How can a small helical protein grip a surface where exposed nonpolar side chains lie among acidic and basic ones? It has to cover the nonpolar groups without stranding a charge or crowding the backbone. Here the target is a YCII-related domain-containing protein from Micrococcales, and the binder is an 86-residue minibinder. All structures and binding effects are computational predictions, with no experimental measurement behind them.

Target sequence: MEYMLFICTDPSAPAYVAAEDNIGEWVAETRARGVARHGNRLRPVEDATTVTVRAGEVVVSDGPFAETKEWIAGYDILDCTDLDEAIEMASKHPMARFGKIEIRPVWPFDEPVTGEQATGEQATDEQATDEQATGE

Starting binder sequence: GLEDMSAEELERLLERLAERAAELAVEIDRDENGPRPGMSPDQIALIMLKEIYARGPDSDDPRARLAYQLIERANEVRARLRELAQ

The predicted pose of the binder on its target:
């Protein structure tokens, strides 16, 4: 089951300590368990754009849709056995300590009929891909 | 090697490796993305180290290759520290 991890800043979190930033171990473990699917960092909140349409009127504003001191800095999608595994993986992420992580289960539009898989397809790319950050 | 080091020596090595990796991450980010008003170097390191590690060992940027190696070495040091804490 896929879980979205929202990687968020938290002004109340402890100060960053580089030696406690074990992101390399986290990445290696998610790959070794075969749970890593996709993730990326996001541009700073100053680069956000918000769009609404009200009474047929398009409104475009700079910045995030809500003014908050906690904003989304990145995301990961993990395919875990259950929520307990997703919590375990999130708790090992350095941003669980230096920020906060919200876990949201993904809700697919089309679910297979109970007890069968359509055509018995297999994921051929089980290994975490080298999904590069786009901000090179 | 690591097997000859005390826990205290390993912890100091970890601090040095991690601090150097974080410094490189900030430098790479500034060159690739320009200034980030409102973000500290620590916040930049937090978001950048995952991306640098995901680039793998063969990045075109020699600083990113070095940062990758430092992260890998830090992983080894952490593993050794866990063995000693057994």
């Amino acid at each position: 089951m896929e879980y979205m991890l929202f990687i968020c800043t938290d002004p109340s979190a402890p100060a960053y300590v580089a030696a406690e930033d074990n992101i390399g171990e986290w990445v290696a473990e998610t790959r070794a368990r075969g749970v890593a699917r996709h993730g990326n960092r996001l541009r700073p909140v100053e680069d956000a754009t918000t769009v609404t349409v009200r009474a047929g009127e398009v409104v475009v504003s700079d910045g995030p849709f809500a003014e908050t001191k906690e904003w989304i800095a990145g995301y990961d999608i993990l395919d875990c056995t259950d929520l307990d595994e997703a919590i375990e993986m999130a708790s090992k992420h350095p941003m669980a300590r230096f920020g906060k992580i919200e876990i949201r289960p993904v809700w697919p539009f089309d679910e297979p009929v109970t007890g069968e898989q359509a055509t018995g397809e297999q994921a051929t790319d089980e290994q975490a891909t080298d999904e590069q950050a786009t901000g090179e | 090697g690591l097997e000859d080091m005390s826990a205290e020596e390993l912890e100091r090595l970890l601090e040095r490796l991690a601090e150097r990796a974080a410094e490189l991450a900030v430098e790479i980010d500034r060159d690739e993305n320009g200034p980030r008003p409102g973000m500290s170097p620590d916040q930049i390191a937090l978001i950048m180290l995952k991306e640098i590690y995901a680039r793998g060992p063969d990045s075109d940027d020699p600083r990113a290759r070095l940062a990758y190696q430092l992260i890998e070495r830090a992983n080894e040091v952490r593993a050794r520290l866990r063995e000693l804490a057994q």

Every change is made in the binder. Each variant is compared with the baseline, the best design so far, which is initially the starting binder.

## Positions 14 and 42

Problem: What follows from L14→W in helix 1 together with D42→Y in helix 2?

Solution: The pair is strongly disfavored by the calculation. In the baseline, L14 grazes target A19 and D42 rests against target Y16. With both aromatic rings present, no reliable binding arrangement emerges. Crowding is plausible, but neither change can be singled out.

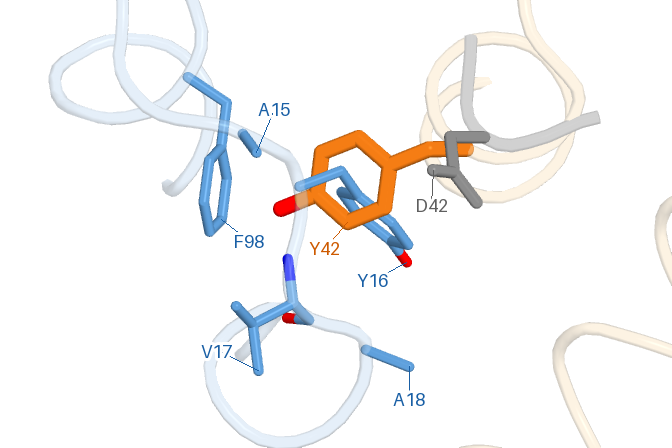
D42→Y near target Y16 and F98, with the variant overlaid on the earlier pose, the old side chain gray, the new one orange and target residues blue. The close-ups each come from a single predicted structure, whose polar contacts are dashed; the text counts only contacts that most of the models share.

## Position 49

Problem: How does L49→Y in helix 2 fare?

Solution: It ranks far worse. L49 lightly touches target Y16, D21 and I23, whereas the tyrosine variant cannot be placed with confidence. Light contact evidently need not mean room for a larger, more polar side chain.

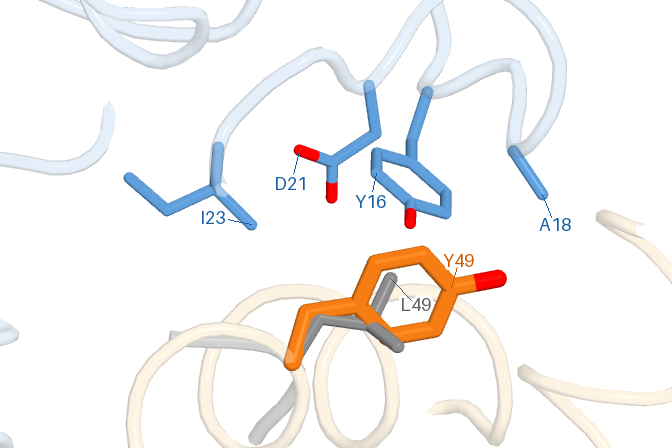
L49→Y beside target Y16, D21 and I23.

## Positions 14 and 29

Problem: What happens when helix 1 carries L14→R and D29→Y?

Solution: Predicted affinity decreases sharply. L14 and D29 only skim target A19 and R41, respectively, yet replacing them leaves the binding arrangement uncertain. Such slight contacts do not explain the loss, and either change could be responsible.

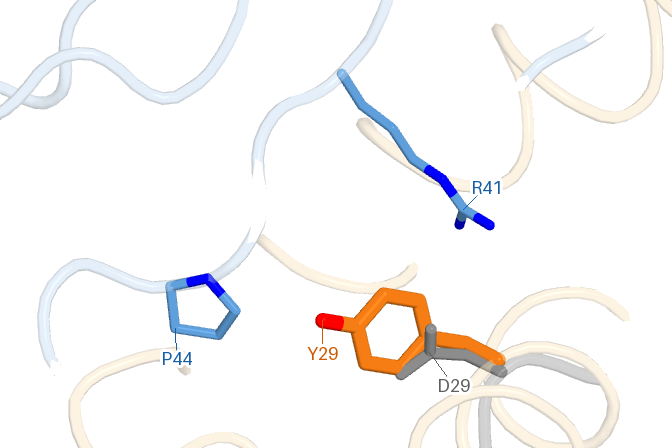
D29→Y near target R41 and P44, with the variant overlaid on the earlier pose.

## Positions 48 and 50

Problem: What do M48→F and K50→N do in helix 2?

Solution: Together they are predicted to destabilize the complex. F48 lies against target R41 as methionine does. N50 keeps lysine's contact with target I23 but loses both target V27 and the salt bridge to target D76. Binder I47 and L49 gain packing, while binder N75 loses a hydrogen bond to the backbone of target E25. Asparagine may be too short to reach D76, though the phenylalanine could also contribute.

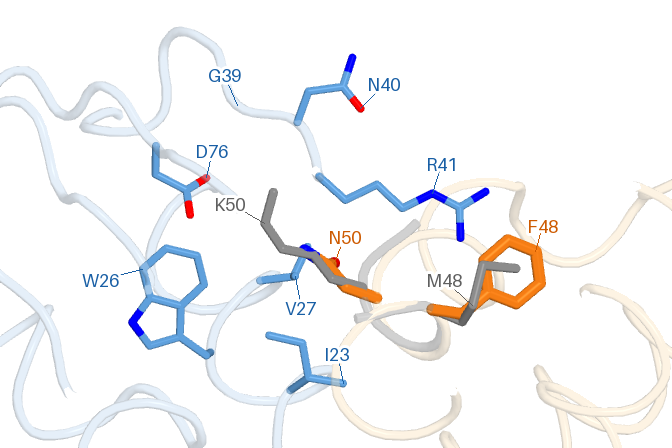
M48→F and K50→N with target I23, V27, R41 and D76.

## Position 15

Problem: What is the effect of E15→P in helix 1?

Solution: The ranking hardly moves, so the baseline stays. Both residues merely brush target A19. Proline often disrupts helices, but the calculation registers no clear cost here.

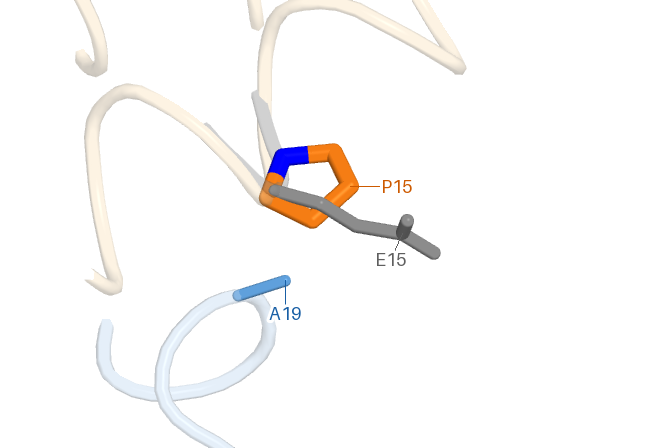
E15→P beside target A19.

## Positions 15 and 39

Problem: How does E15→D fare with M39→A, in the loop between helices 1 and 2?

Solution: Predicted affinity is essentially unchanged, and neither change is kept. D15 still brushes target A19. Alanine gives up methionine's packing against target P44, while binder I47 gains contact with target R41. The methionine contact seems dispensable, or else compensated.

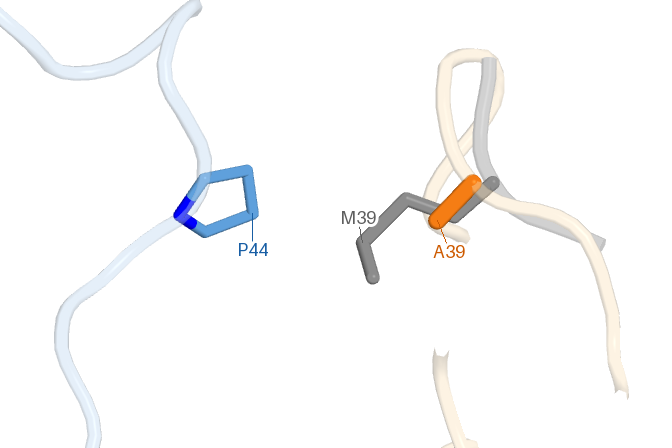
M39→A near target P44.

## Position 36

Problem: What does R36→Q do in the same loop?

Solution: It is predicted to stabilize the complex and joins the baseline. R36 packs against target P44 but holds a positive charge near target R41 and R43. Neutral glutamine removes that pairing and retains only a glancing contact with P44. Binder R55 is also no longer close to target R41, where binder I47 replaces the packing of binder M48 and E51. Relief of repulsion probably outweighs the lost contacts.

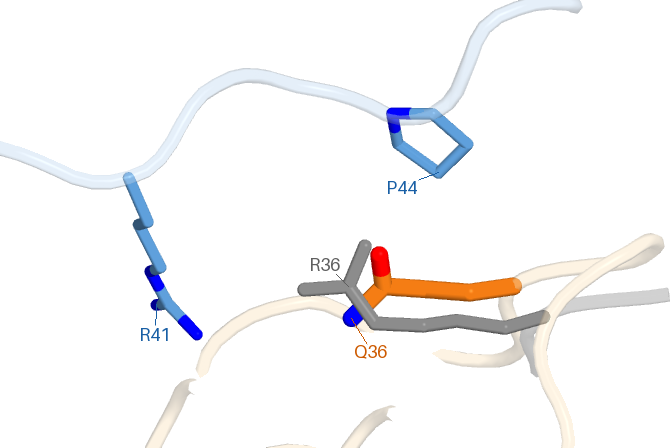
R36→Q near target R41 and P44.

## Position 45

Problem: How does the calculation treat A45→L in helix 2?

Solution: The variant ranks far worse. Alanine's methyl group sits against target Y16. Leucine still touches that tyrosine, but the binder shifts on the target, suggesting that the larger side chain pushes the surfaces out of register.

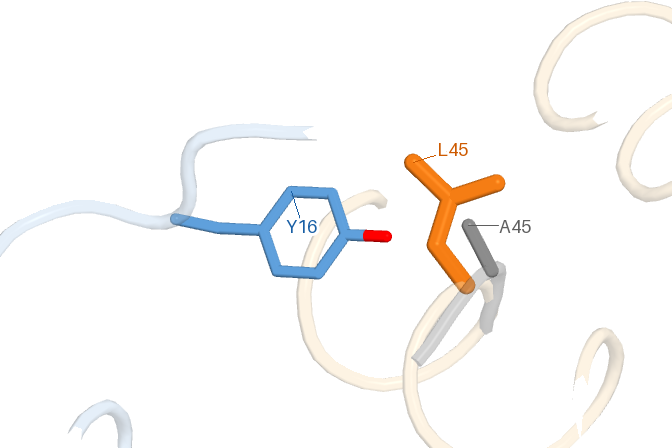
A45→L against target Y16.

## Positions 38 and 45

Problem: What results from G38→Q in the loop plus A45→Q?

Solution: Predicted affinity decreases greatly. Q38 packs against target E46, which glycine only grazes, and binder Q43 gains contact with target T9. Q45 still meets target Y16, but neighboring binder L46 loses both target Y16 and F98. The changes are not separated, although the result agrees with the leucine variant in suggesting little space at position 45.

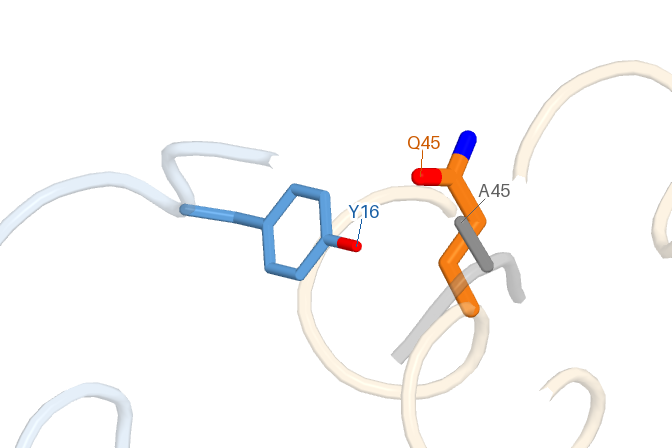
A45→Q against target Y16.

## Position 4

Problem: How does D4→G, near the binder's N terminus, compare?

Solution: It ranks about level with the baseline and is not retained. Neither residue makes lasting contact with the target, so there is little at the interface to gain or lose.

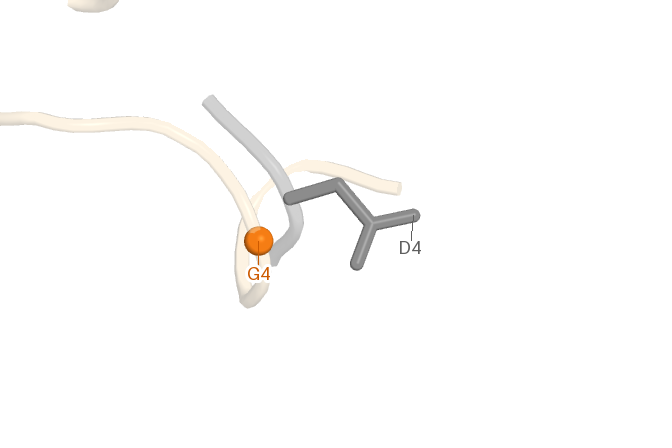
D4→G, with no target residue close enough to show.

## Position 50

Problem: What does K50→Q do in helix 2?

Solution: Predicted affinity increases, and Q50 enters the baseline. Lysine packs against target I23 and forms a salt bridge with target D76. Glutamine keeps the packing and hydrogen-bonds to both target D76 and H93. Its amide can donate and accept hydrogen bonds, and a neutral group is generally easier to bury than a charge. It is also one carbon longer than asparagine, which may explain why the earlier N50 makes neither bond.

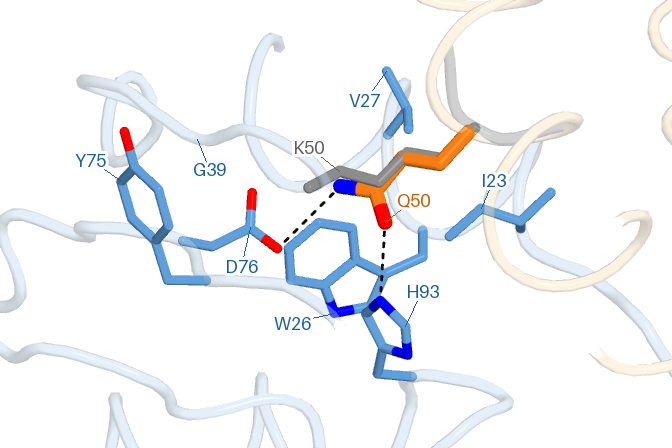
K50→Q among target I23, D76 and H93.

## Position 78

Problem: What is the outcome of R78→Y in helix 3?

Solution: The change is predicted to destabilize the complex severely. R78 hydrogen-bonds to the backbone of target A19 and D21 and lies against target N22 and E25. Tyrosine holds no steady contact, and the binder moves. Arginine's long reach and multiple hydrogen-bond donors probably anchor this helix in a way one hydroxyl cannot.

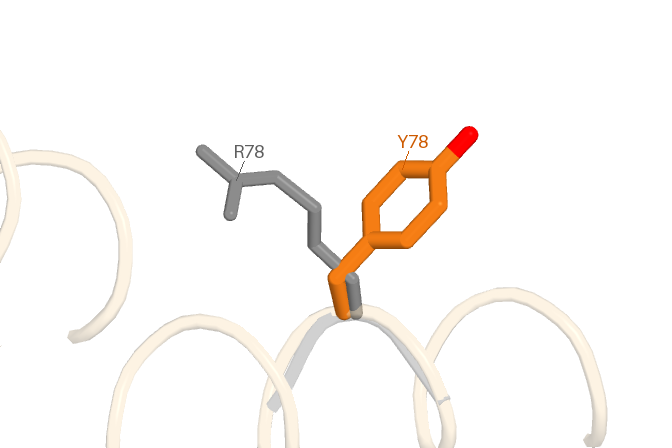
R78→Y, with the old binder overlaid on the new pose and no target residue close enough to show.

## Positions 38 and 43

Problem: How do G38→S in the loop and Q43→L in helix 2 fare together?

Solution: The calculation favors the pair, and both are carried forward. G38 only grazes target E46 and W71, while S38 hydrogen-bonds to E46 through both backbone and side chain and packs against W71. L43 turns glutamine's faint contacts with target T9 and W71 into packing. Binder D29 loses a salt bridge to target R41, and binder I47 loses contact with target A73. A hydroxyl suits the carboxylate and leucine suits the aromatic ring, but their separate contributions are unknown.

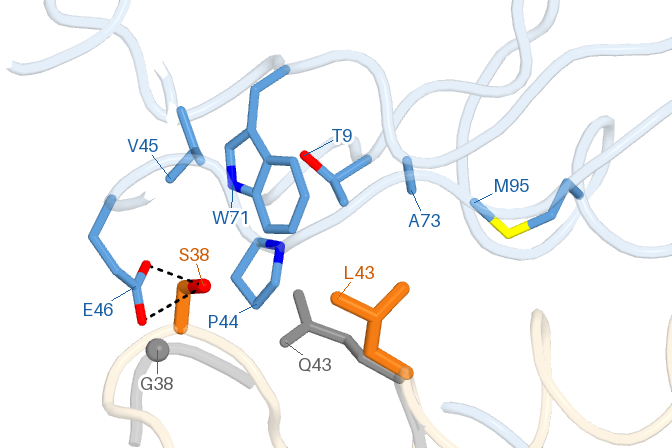
G38→S and Q43→L with target T9, E46 and W71.

## Position 47

Problem: What happens with I47→E in helix 2?

Solution: It ranks worse. Both side chains pack against target R41, and the glutamate forms no salt bridge with it. That bridge goes to binder D29, amid a rearrangement in which binder Q36 replaces N33 as hydrogen-bond partner of target R43 and loses target P44. Binder L43 gains target A73, but binder S38 loses its backbone bond to target E46. The new charge may cost more to bury than it repays.

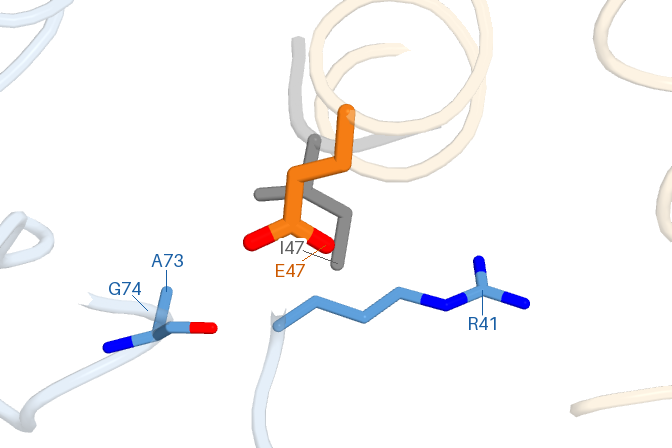
I47→E near target R41 and A73.

## Positions 14 and 49

Problem: How does the combination of L14→Q and L49→E compare?

Solution: It is heavily disfavored by the calculation. Q14 skims target A19 much as leucine does. E49, however, puts a negative charge near target D21, and binder A45 loses its packing against target Y16, although a few contacts form elsewhere. Repulsion is a plausible cause. Still, every variant that replaces L14 ranks far worse, always with a second change, so that leucine may matter too.

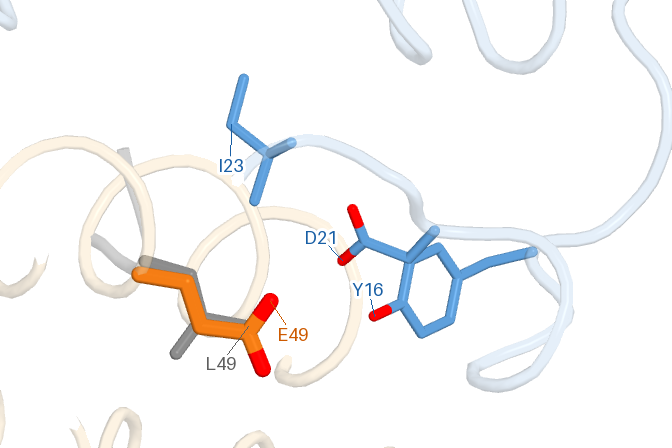
L49→E beside target Y16, D21 and I23.

## Position 53

Problem: What is the effect of Y53→F in helix 2?

Solution: The calculation shows no clear preference, so tyrosine stays. Both rings lie against target G24 and V27, which suggests that the ring does the work and the hydroxyl adds little.

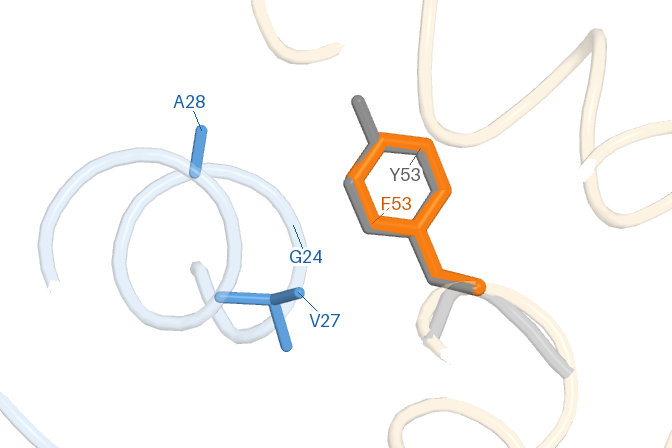
Y53→F against target G24 and V27.

## Position 19

Problem: How does E19→Q in helix 1 fare?

Solution: Predicted affinity holds steady, and the baseline is unchanged. Either side chain just brushes target A18, a nonpolar residue that offers the charge no partner.

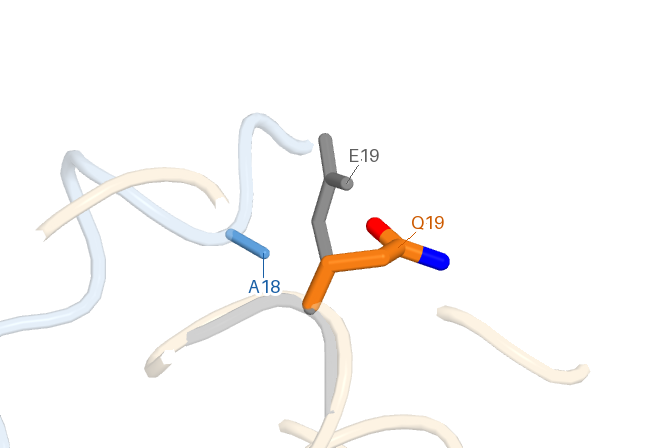
E19→Q near target A18.

## Positions 51 and 75

Problem: What follows from E51→D in helix 2 with N75→A in helix 3?

Solution: The pair ranks about the same and is not adopted. E51 grazes target N40 and R41, whereas D51 packs against R41 and forms a salt bridge with it. Alanine keeps contact with target E25 but loses target G24 and asparagine's hydrogen bonds to the backbone of both. Binder R78 takes over from R82 in the salt bridge to target E25, and binder L14 gains packing against target A19. Gains and losses may cancel, or each may be small.

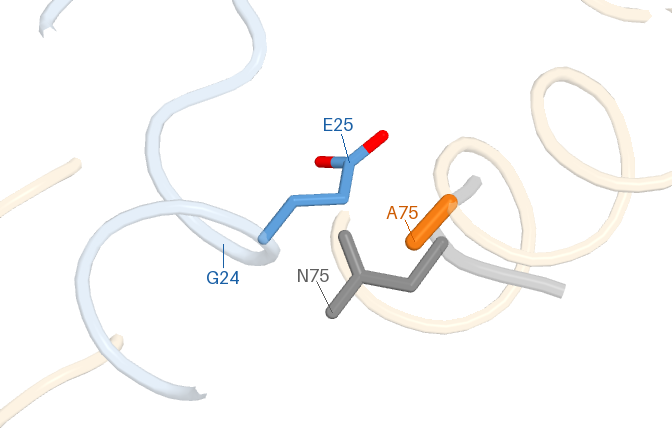
N75→A near target G24 and E25.

## The resulting design

The best design carries R36→Q, G38→S, Q43→L and K50→Q. It ranks far better than the starting binder, and its interface is predicted with confidence.

Final binder sequence: GLEDMSAEELERLLERLAERAAELAVEIDRDENGPQPSMSPDLIALIMLQEIYARGPDSDDPRARLAYQLIERANEVRARLRELAQ

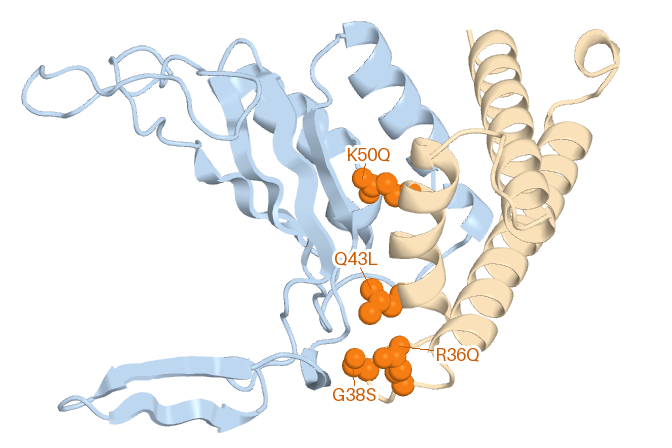
The final complex, with the target pale blue, the binder pale orange and the side chains that differ from the start as orange spheres.

## What the predictions favor

Binder helix 2 supplies the central packing. Around target Y16, the predictions favor a small alanine at binder position 45 and leucine at 49, with binder L46 spanning target Y16, M95 and F98. Binder position 47 prefers isoleucine to glutamate, and position 53 accepts either tyrosine or phenylalanine against target G24 and V27.

Polar sites favor well-placed neutral groups. Binder Q50 reaches target D76 and H93, and binder Q36 avoids repulsion from target R41 and R43. Binder S38 and L43, supported only as a pair, cover target E46, W71 and T9. On binder helix 3, the predictions favor keeping R78 against the backbone of target A19 and D21.

The changes to avoid are added bulk at binder position 45, tyrosine at 49 or 78, and like charges beside the target's arginines or, probably, its D21. Binder L14 is safest left alone, although its role is not isolated. The substitutions tried at binder positions 4, 15 and 19, which make little or no contact, leave predicted affinity about the same.